The target was a TfoX N-terminal domain-containing protein from Actinomycetota.

Target sequence: MTVDELFERASRRLVRGPGVEQGRMLHAVGLRVAGGKYFAFVTGGQLVVKLPAGRVAELIASREGIPFSAGKGRPMKEWVGLRPRDEAACAAYLREARKFVAGESLVPG

Starting nanobody, numbered sequentially along the chain: QLQLVESGGGLVQAGGSMRLSCAASRNILDMDFGWHRQAPGKQRELVAKIVGGSISYADSVKGRFTISRDNTKNTVYLQMNSLKVEDTAVYYCAALDWEDMRDYWGQGTQVTVSS

Predicted starting complex, target first:
């Protein structure tokens, strides 16, 4: 099962609940907090999620994740590329990212 | 907040070449880009994208189209070679701005390929 297929299956659970919307970004499927910012995408055969910088560093150090770079190729501190093995792992990462971005939007500066 | 303006479209004979440009209203260092197209009566489809340093293409244009960016000019390009009548569409530039986590779209440029 591809990362795209795992993402599609895992994202159905989140979209059924309140506060998460599926959106189309560069014709790619992503998830965002309703009325707000994207927290997950599938691109380049990877699940790319927004997580706290410390968590991103842990995932890269353990080789579960790889650095993700936007635009000009600088690694982003709060984004990480992942290859979840199954739907449950994919869903767990999506929930973690959703919680982070939803809390980030509510937490002052 | 971000404006994207496509240019370079027009009429071209089948087998010909054309380069589209997408000019952004501010620096593009923290952005990723894609080109979409919409033919009459068809759904809009992704043609090419640059996301996280990765480039990908729709199967229908692989080997004929090349997406590129020039960060010093705040511009993204779509080089289209070996054009076919089936490539006739309005072409749209799209961007994801990673700072505000929103997507932006241009108004499009018409490409017409005549046989």
């Amino acid at each position: 099962m591809t990362v795209d297929e795992l993402f599609e299956r895992a994202s159905r659970r989140l979209v059924r609940g309140p506060g998460v919307e599926q959106g189309r970004m560069l014709h790619a499927v992503g998830l965002r907090v309703a009325g707000g910012k994207y927290f997950a995408f599938v691109t380049g055969g990877q699940l790319v999620v927004k997580l706290p910088a410390g968590r991103v560093a842990e995932l890269i150090a353990s080789r579960e994740g790889i650095p993700f770079s936007a635009g000009k190729g600088r690694p982003m501190k709060e984004w990480v590329g992942l290859r979840p093995r199954d739907e449950a792992a994919c869903a767990a990462y999506l929930r973690e990212a959703r919680k982070f971005v939803a809390g980030e939007s509510l937490v002052p500066g | 907040q971000l404006q994207l303006v496509e240019s370079g479209g027009g009429l071209v004979q089948a087998g010909g070449s054309m380069r589209l440009s997408c000019a952004a209203s501010r620096n593009i260092l923290d952005m990723d880009f894609g080109w979409h197209r919409q033919a009459p009566g068809k759904q809009r489809e992704l043609v090419a994208k640059i996301v996280g340093g990765s480039i990908s293409y729709a199967d229908s244009v692989k080997g004929r189209f090349t997406i590129s960016r020039d960060n010093t000019k705040n511009t993204v390009y779509l080089q289209m070679n070996s054009l076919k009548v089936e490539d006739t569409a309005v072409y749209y530039c799209a961007a994801l701005d990673w700072e505000d986590m929103r997507d932006y779209w241009g108004q499009g440029t018409q490409v017409t390929v005549s046989s």

All structures and binding outcomes here were computed, and none was measured.

## Trial 1: V51->L

The starting nanobody, the first template, had no reliable pose, so the contacts of V51 in CDR2 were unknown. After V51->L, predicted affinity was higher, and this design became the template. L51 rested against target L26 and T43, suggesting that leucine's extra reach helped seat the loop.

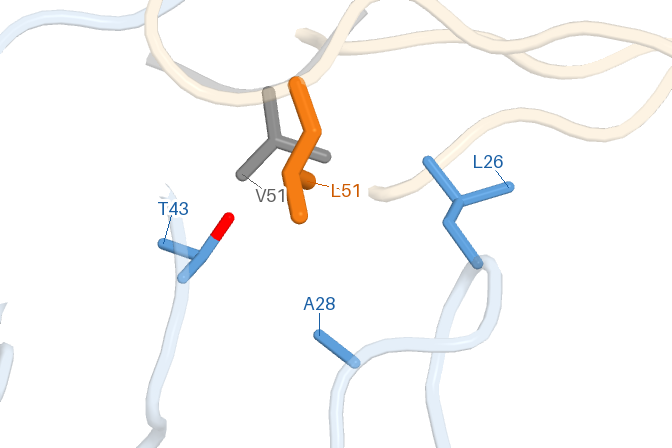
V51->L beside target L26, A28 and T43, with the old side chain gray, the new one orange and target residues blue. Throughout, dashed lines are the polar contacts of just the one model drawn; the text follows the consensus of the predictions, so the two can differ.

## Trial 2: L96->F

L96 in CDR3 lay against target M25 and L26. With L96->F, modelled recognition improved, and the change was kept. F96 held both contacts and added target Y38 and F41, probably because its ring suited these aromatic neighbors. Binder M101 also gained a backbone hydrogen bond with target Y38.

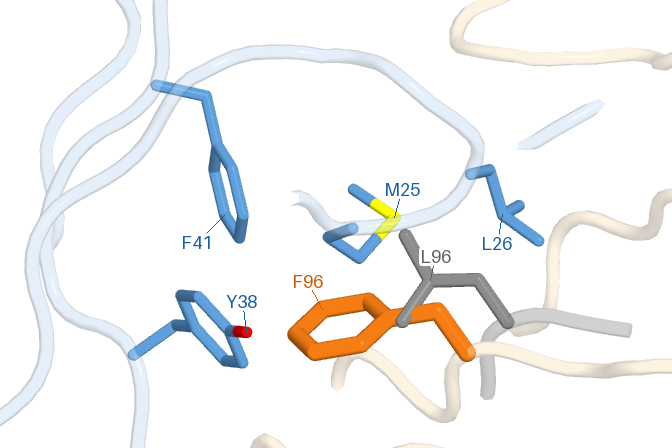
L96->F with target M25, L26, Y38 and F41.

## Trial 3: R102->E

R102 in CDR3 grazed target G35 and K37. When R102->E was introduced, the predicted verdict was impairment, and the template stood. E102 found no stable partner, and binder M101 lost its backbone bond to target Y38. Despite the nearby lysine, the negative charge seemed to unsettle the loop.

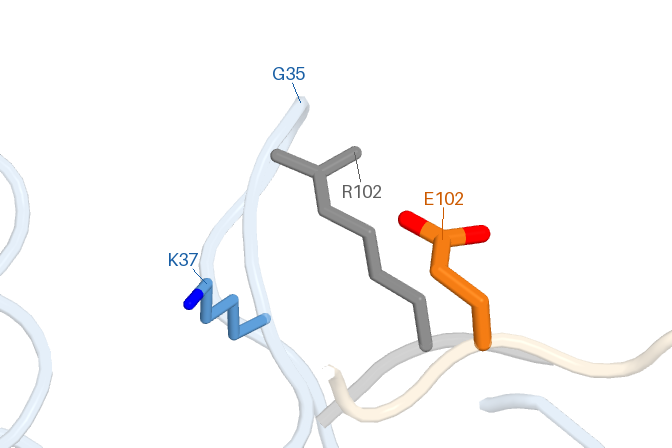
R102->E with target G35 and K37.

## Trial 4: D30->S

D30 in CDR1 formed a salt bridge with target R74. Under D30->S, predicted binding was worse, so aspartate stayed. S30 made no lasting contact, and the missing charge pair was the likely cost.

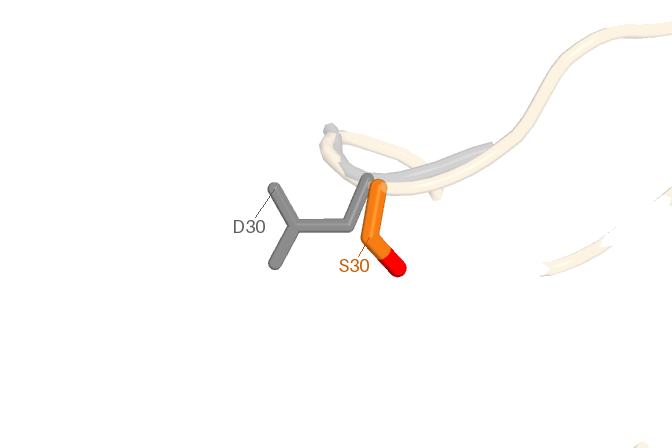
D30->S, with the old binder laid onto the new pose and no target residue close enough to draw.

## Trial 5: M101->A

Binder M101 in CDR3 touched target K37, K50, W79 and V101, and bonded backbone to backbone with target Y38. M101->A was predicted to leave the nanobody binding more tightly, and it entered the template.

A101 retained all those partners except target V101. Binder F96 reached target W79 and binder D103 formed a salt bridge with target R32, though binder D32 let go of target A70 and G71. A small side chain probably let CDR3 settle more comfortably around its backbone bond.

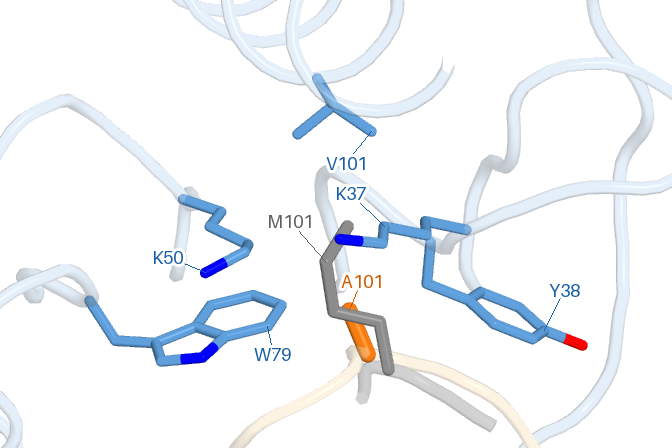
M101->A with target K37, Y38, K50, W79 and V101.

## Trial 6: D30->S

In this template, binder D30 had no stable contact with the target. Once D30->S was in the sequence, expected affinity was about unchanged, and the change was not adopted. S30 only brushed target A70. Unlike in trial 4, there was no steady salt bridge to lose, which may explain the different result.

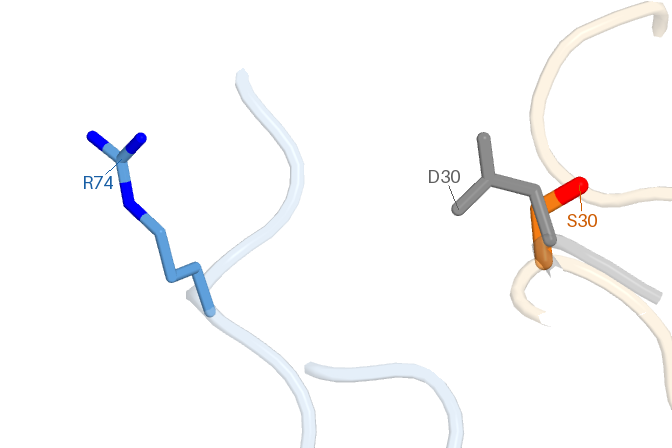
D30->S with target R74.

## Trial 7: G52->H + D103->L

G52 in CDR2 lightly touched target A70 and G71, while D103 in CDR3 paired with target R32 and leaned on Y38. After G52->H + D103->L, computed affinity was higher, and both changes were carried forward.

H52 hydrogen-bonded to target T43 and packed against T43 and F68. L103 gave up the salt bridge and only skimmed target R24, M25 and Y38. Elsewhere, binder K49 gained a hydrogen bond to the backbone of target L26, and binder D30 met target M76. Histidine may have filled space that glycine left empty, but neither change was tested alone.

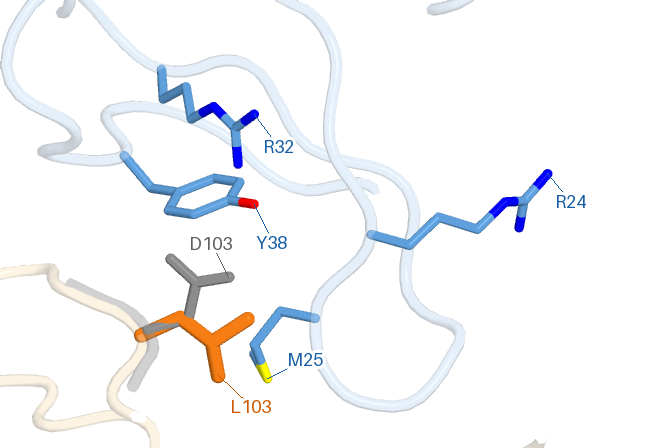
D103->L with target R24, M25, R32 and Y38.

## Trial 8: A101->M

Binder A101 touched target K50 and shared a backbone bond with target Y38. With A101->M, predicted recognition deteriorated sharply, so alanine stayed. M101 kept the bond and contacted target W79, but binder D30 lost target R74 and M76. As trial 5 also suggested, bulk here probably displaced the binder enough to disturb distant contacts.

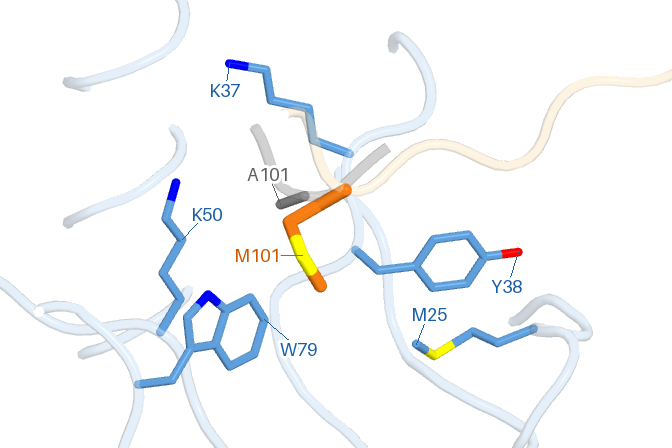
A101->M with target M25, K37, Y38, K50 and W79.

## Trial 9: L51->V

L51 in CDR2 now sat against target M25 and L26. When L51->V was introduced, the computed verdict was impairment, and leucine was retained. V51 reached only target L26, and the salt bridge from binder D30 to target R74 disappeared. Valine appeared too short to cover this hydrophobic patch, in agreement with trial 1.

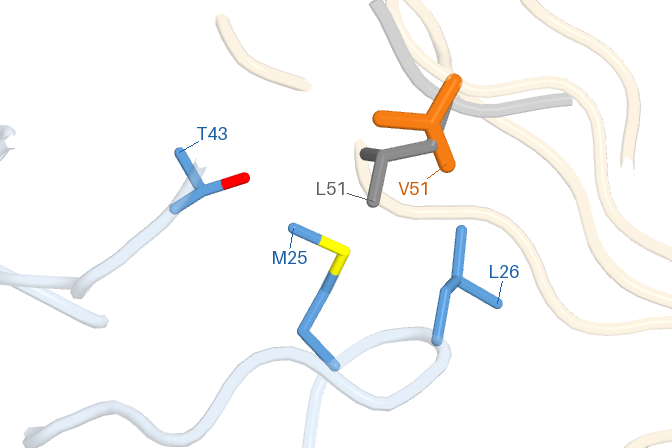
L51->V with target M25, L26 and T43.

## Trial 10: G34->F

G34 in CDR1 made only glancing contact with target L26. Under G34->F, modelled binding was far worse, and the change was dropped. F34 pressed against target L26, while binder L51 lost target M25 and L26 and binder D30 lost its salt bridge. The ring probably crowded a site that L51 already served.

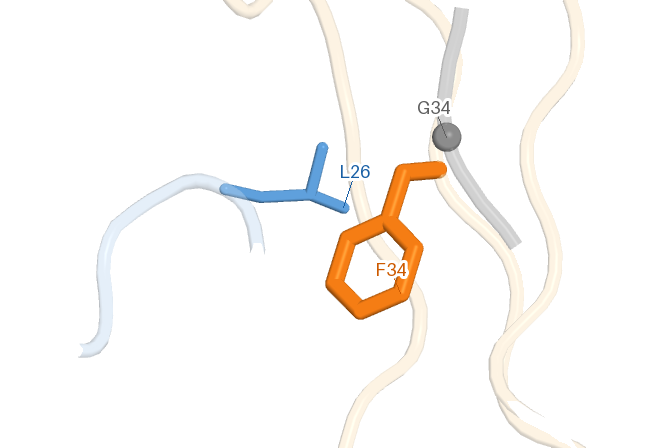
G34->F with target L26.

## Trial 11: F33->V + G34->W

F33 and G34 in CDR1 each grazed target L26. F33->V + G34->W was predicted to leave the nanobody binding much less tightly, and neither change was kept. V33 had no steady partner and W34 lay on target L26. Binder K49 lost its hydrogen bond to that residue, and binder L51 lost target M25. Crowding at position 34 would fit trial 10, although the two effects could not be separated.

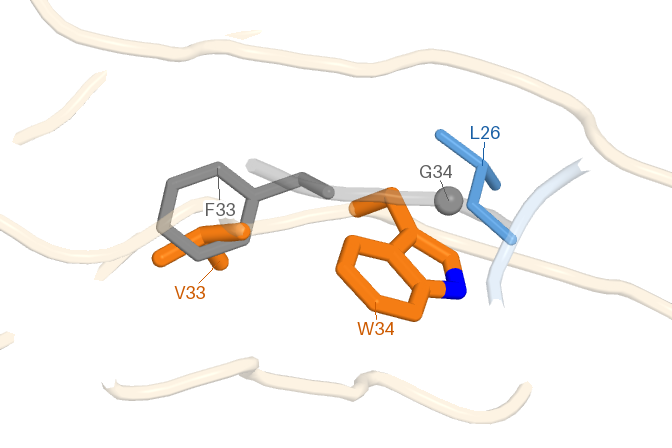
F33->V + G34->W with target L26.

## Trial 12: L103->Y

L103 in CDR3 skimmed target R24, M25 and Y38. Once L103->Y was in the sequence, predicted affinity was much lower, and the template stood. Y103 packed against target M25, L26 and Y38 and hydrogen-bonded to the L26 backbone. However, binder L51 and W98 both lost target M25, so tyrosine seemed to make its contacts at the expense of more useful ones.

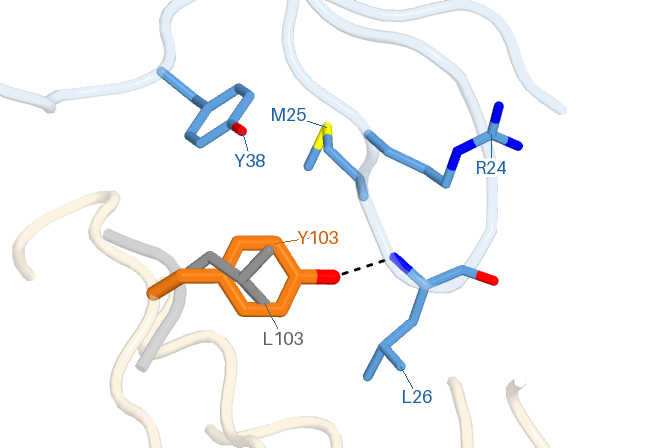
L103->Y with target R24, M25, L26 and Y38.

## Trial 13: F96->L

F96 in CDR3 nestled among target M25, Y38, F41 and W79. After F96->L, computed affinity was far lower, so phenylalanine stayed. L96 held only target M25, and binder L51 slipped off target M25 and L26. As in trial 2, the ring appeared necessary to reach the aromatic cluster.

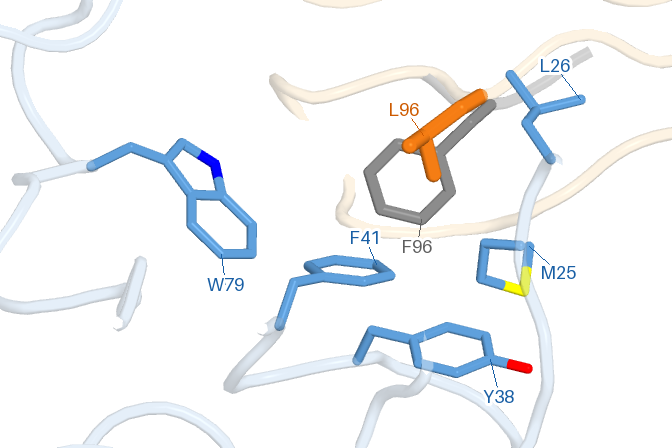
F96->L with target M25, L26, Y38, F41 and W79.

## Trial 14: R102->Y

Binder R102 now hydrogen-bonded to the backbone of target G35 and lay along K37. With R102->Y, predicted recognition continued essentially unaltered, and arginine remained in the template. Y102 rested on target G36 and K37, perhaps offsetting the lost bond. A positive charge thus seemed dispensable, although glutamate had fared worse.

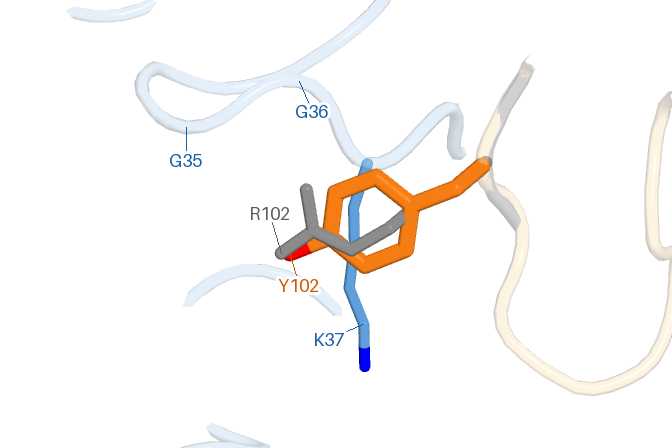
R102->Y with target G35, G36 and K37.

## Trial 15: F33->M

F33 in CDR1 only just reached target L26. When F33->M was introduced, the modelled verdict was impairment, and the change was discarded. M33 touched L26 just as lightly, so direct contact did not explain the result. Among several shifts elsewhere, binder D30 lost target R74 and M76, hinting that the ring helped hold CDR1 in shape.

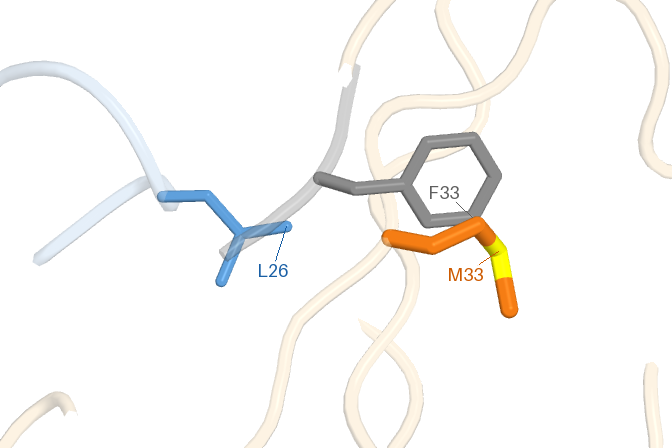
F33->M with target L26.

## Trial 16: D32->V

D32 in CDR1 hydrogen-bonded to the backbone of target G71. Under D32->V, predicted binding was worse, and aspartate was retained. V32 lay against target L26 instead, and binder K49 lost its bond to that residue's backbone. The new hydrophobic contact apparently did not repay the lost hydrogen bonds.

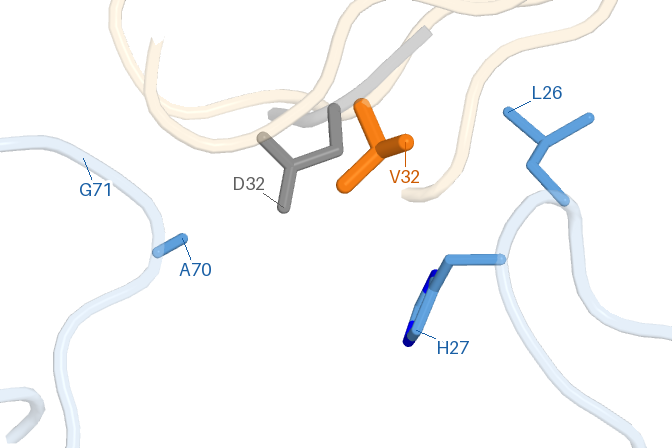
D32->V with target L26, H27, A70 and G71.

## Trial 17: F96->L + E99->R

In CDR3, F96 contacted target M25, Y38, F41 and W79, and E99 rested on target M76. F96->L + E99->R was predicted to leave the nanobody binding far less tightly, and both changes were dropped. L96 kept only target M25, and R99 brushed target K50. F96->L alone had caused a large loss, so the effect of E99->R remained unclear.

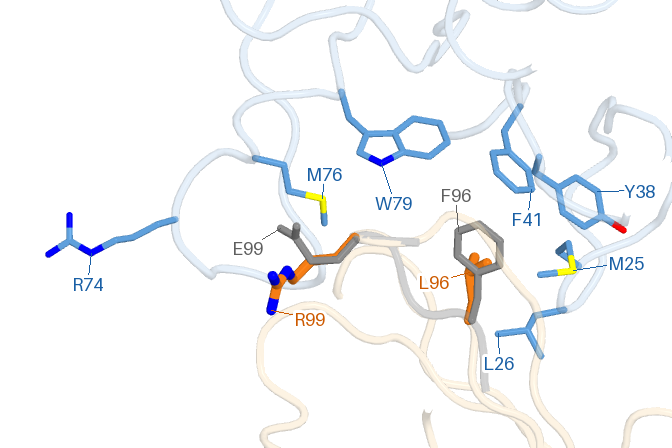
F96->L + E99->R with target M25, L26, Y38, F41, R74, M76 and W79.

## The resulting design

The best design was the template from trial 7, carrying V51->L + G52->H + L96->F + M101->A + D103->L. It had a confidently modelled interface and far better predicted binding than the start.

Final sequence: QLQLVESGGGLVQAGGSMRLSCAASRNILDMDFGWHRQAPGKQRELVAKILHGSISYADSVKGRFTISRDNTKNTVYLQMNSLKVEDTAVYYCAAFDWEDARLYWGQGTQVTVSS

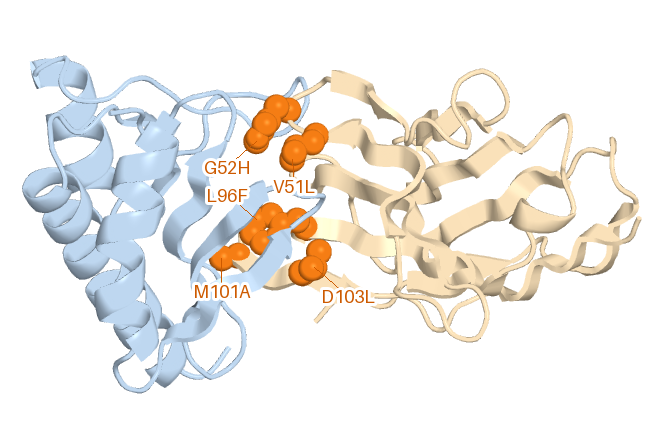
The final complex, with the target pale blue, the binder pale orange and side chains that differ from the start as orange spheres.

## What the predictions favored

The predictions favored aromatic CDR3 residues against the hydrophobic surface around target M25, Y38, F41 and W79. Phenylalanine consistently beat leucine at binder position 96. Binder W98 was never varied, but it spanned target M25, F41, F68, A70, M76 and W79. In CDR2, leucine at 51 covered target M25 and L26 better than valine did. Binder H52, against target T43 and F68, was favored only as a pair with binder L103.

Around this core, the models favored preserving polar links: binder D30 to target R74, and binder D32 and K49 to the backbones of target G71 and L26, respectively. Binder position 101 did best with a small side chain beside its backbone bond to target Y38, while 102 accepted arginine or tyrosine.

The binder changes to avoid were bulk at 34 or 101, tyrosine at 103, glutamate at 102, valine at 32, and loss of the ring at 33 or 96. Extra packing on target L26 repeatedly came with weaker predicted binding when it displaced contacts already in place.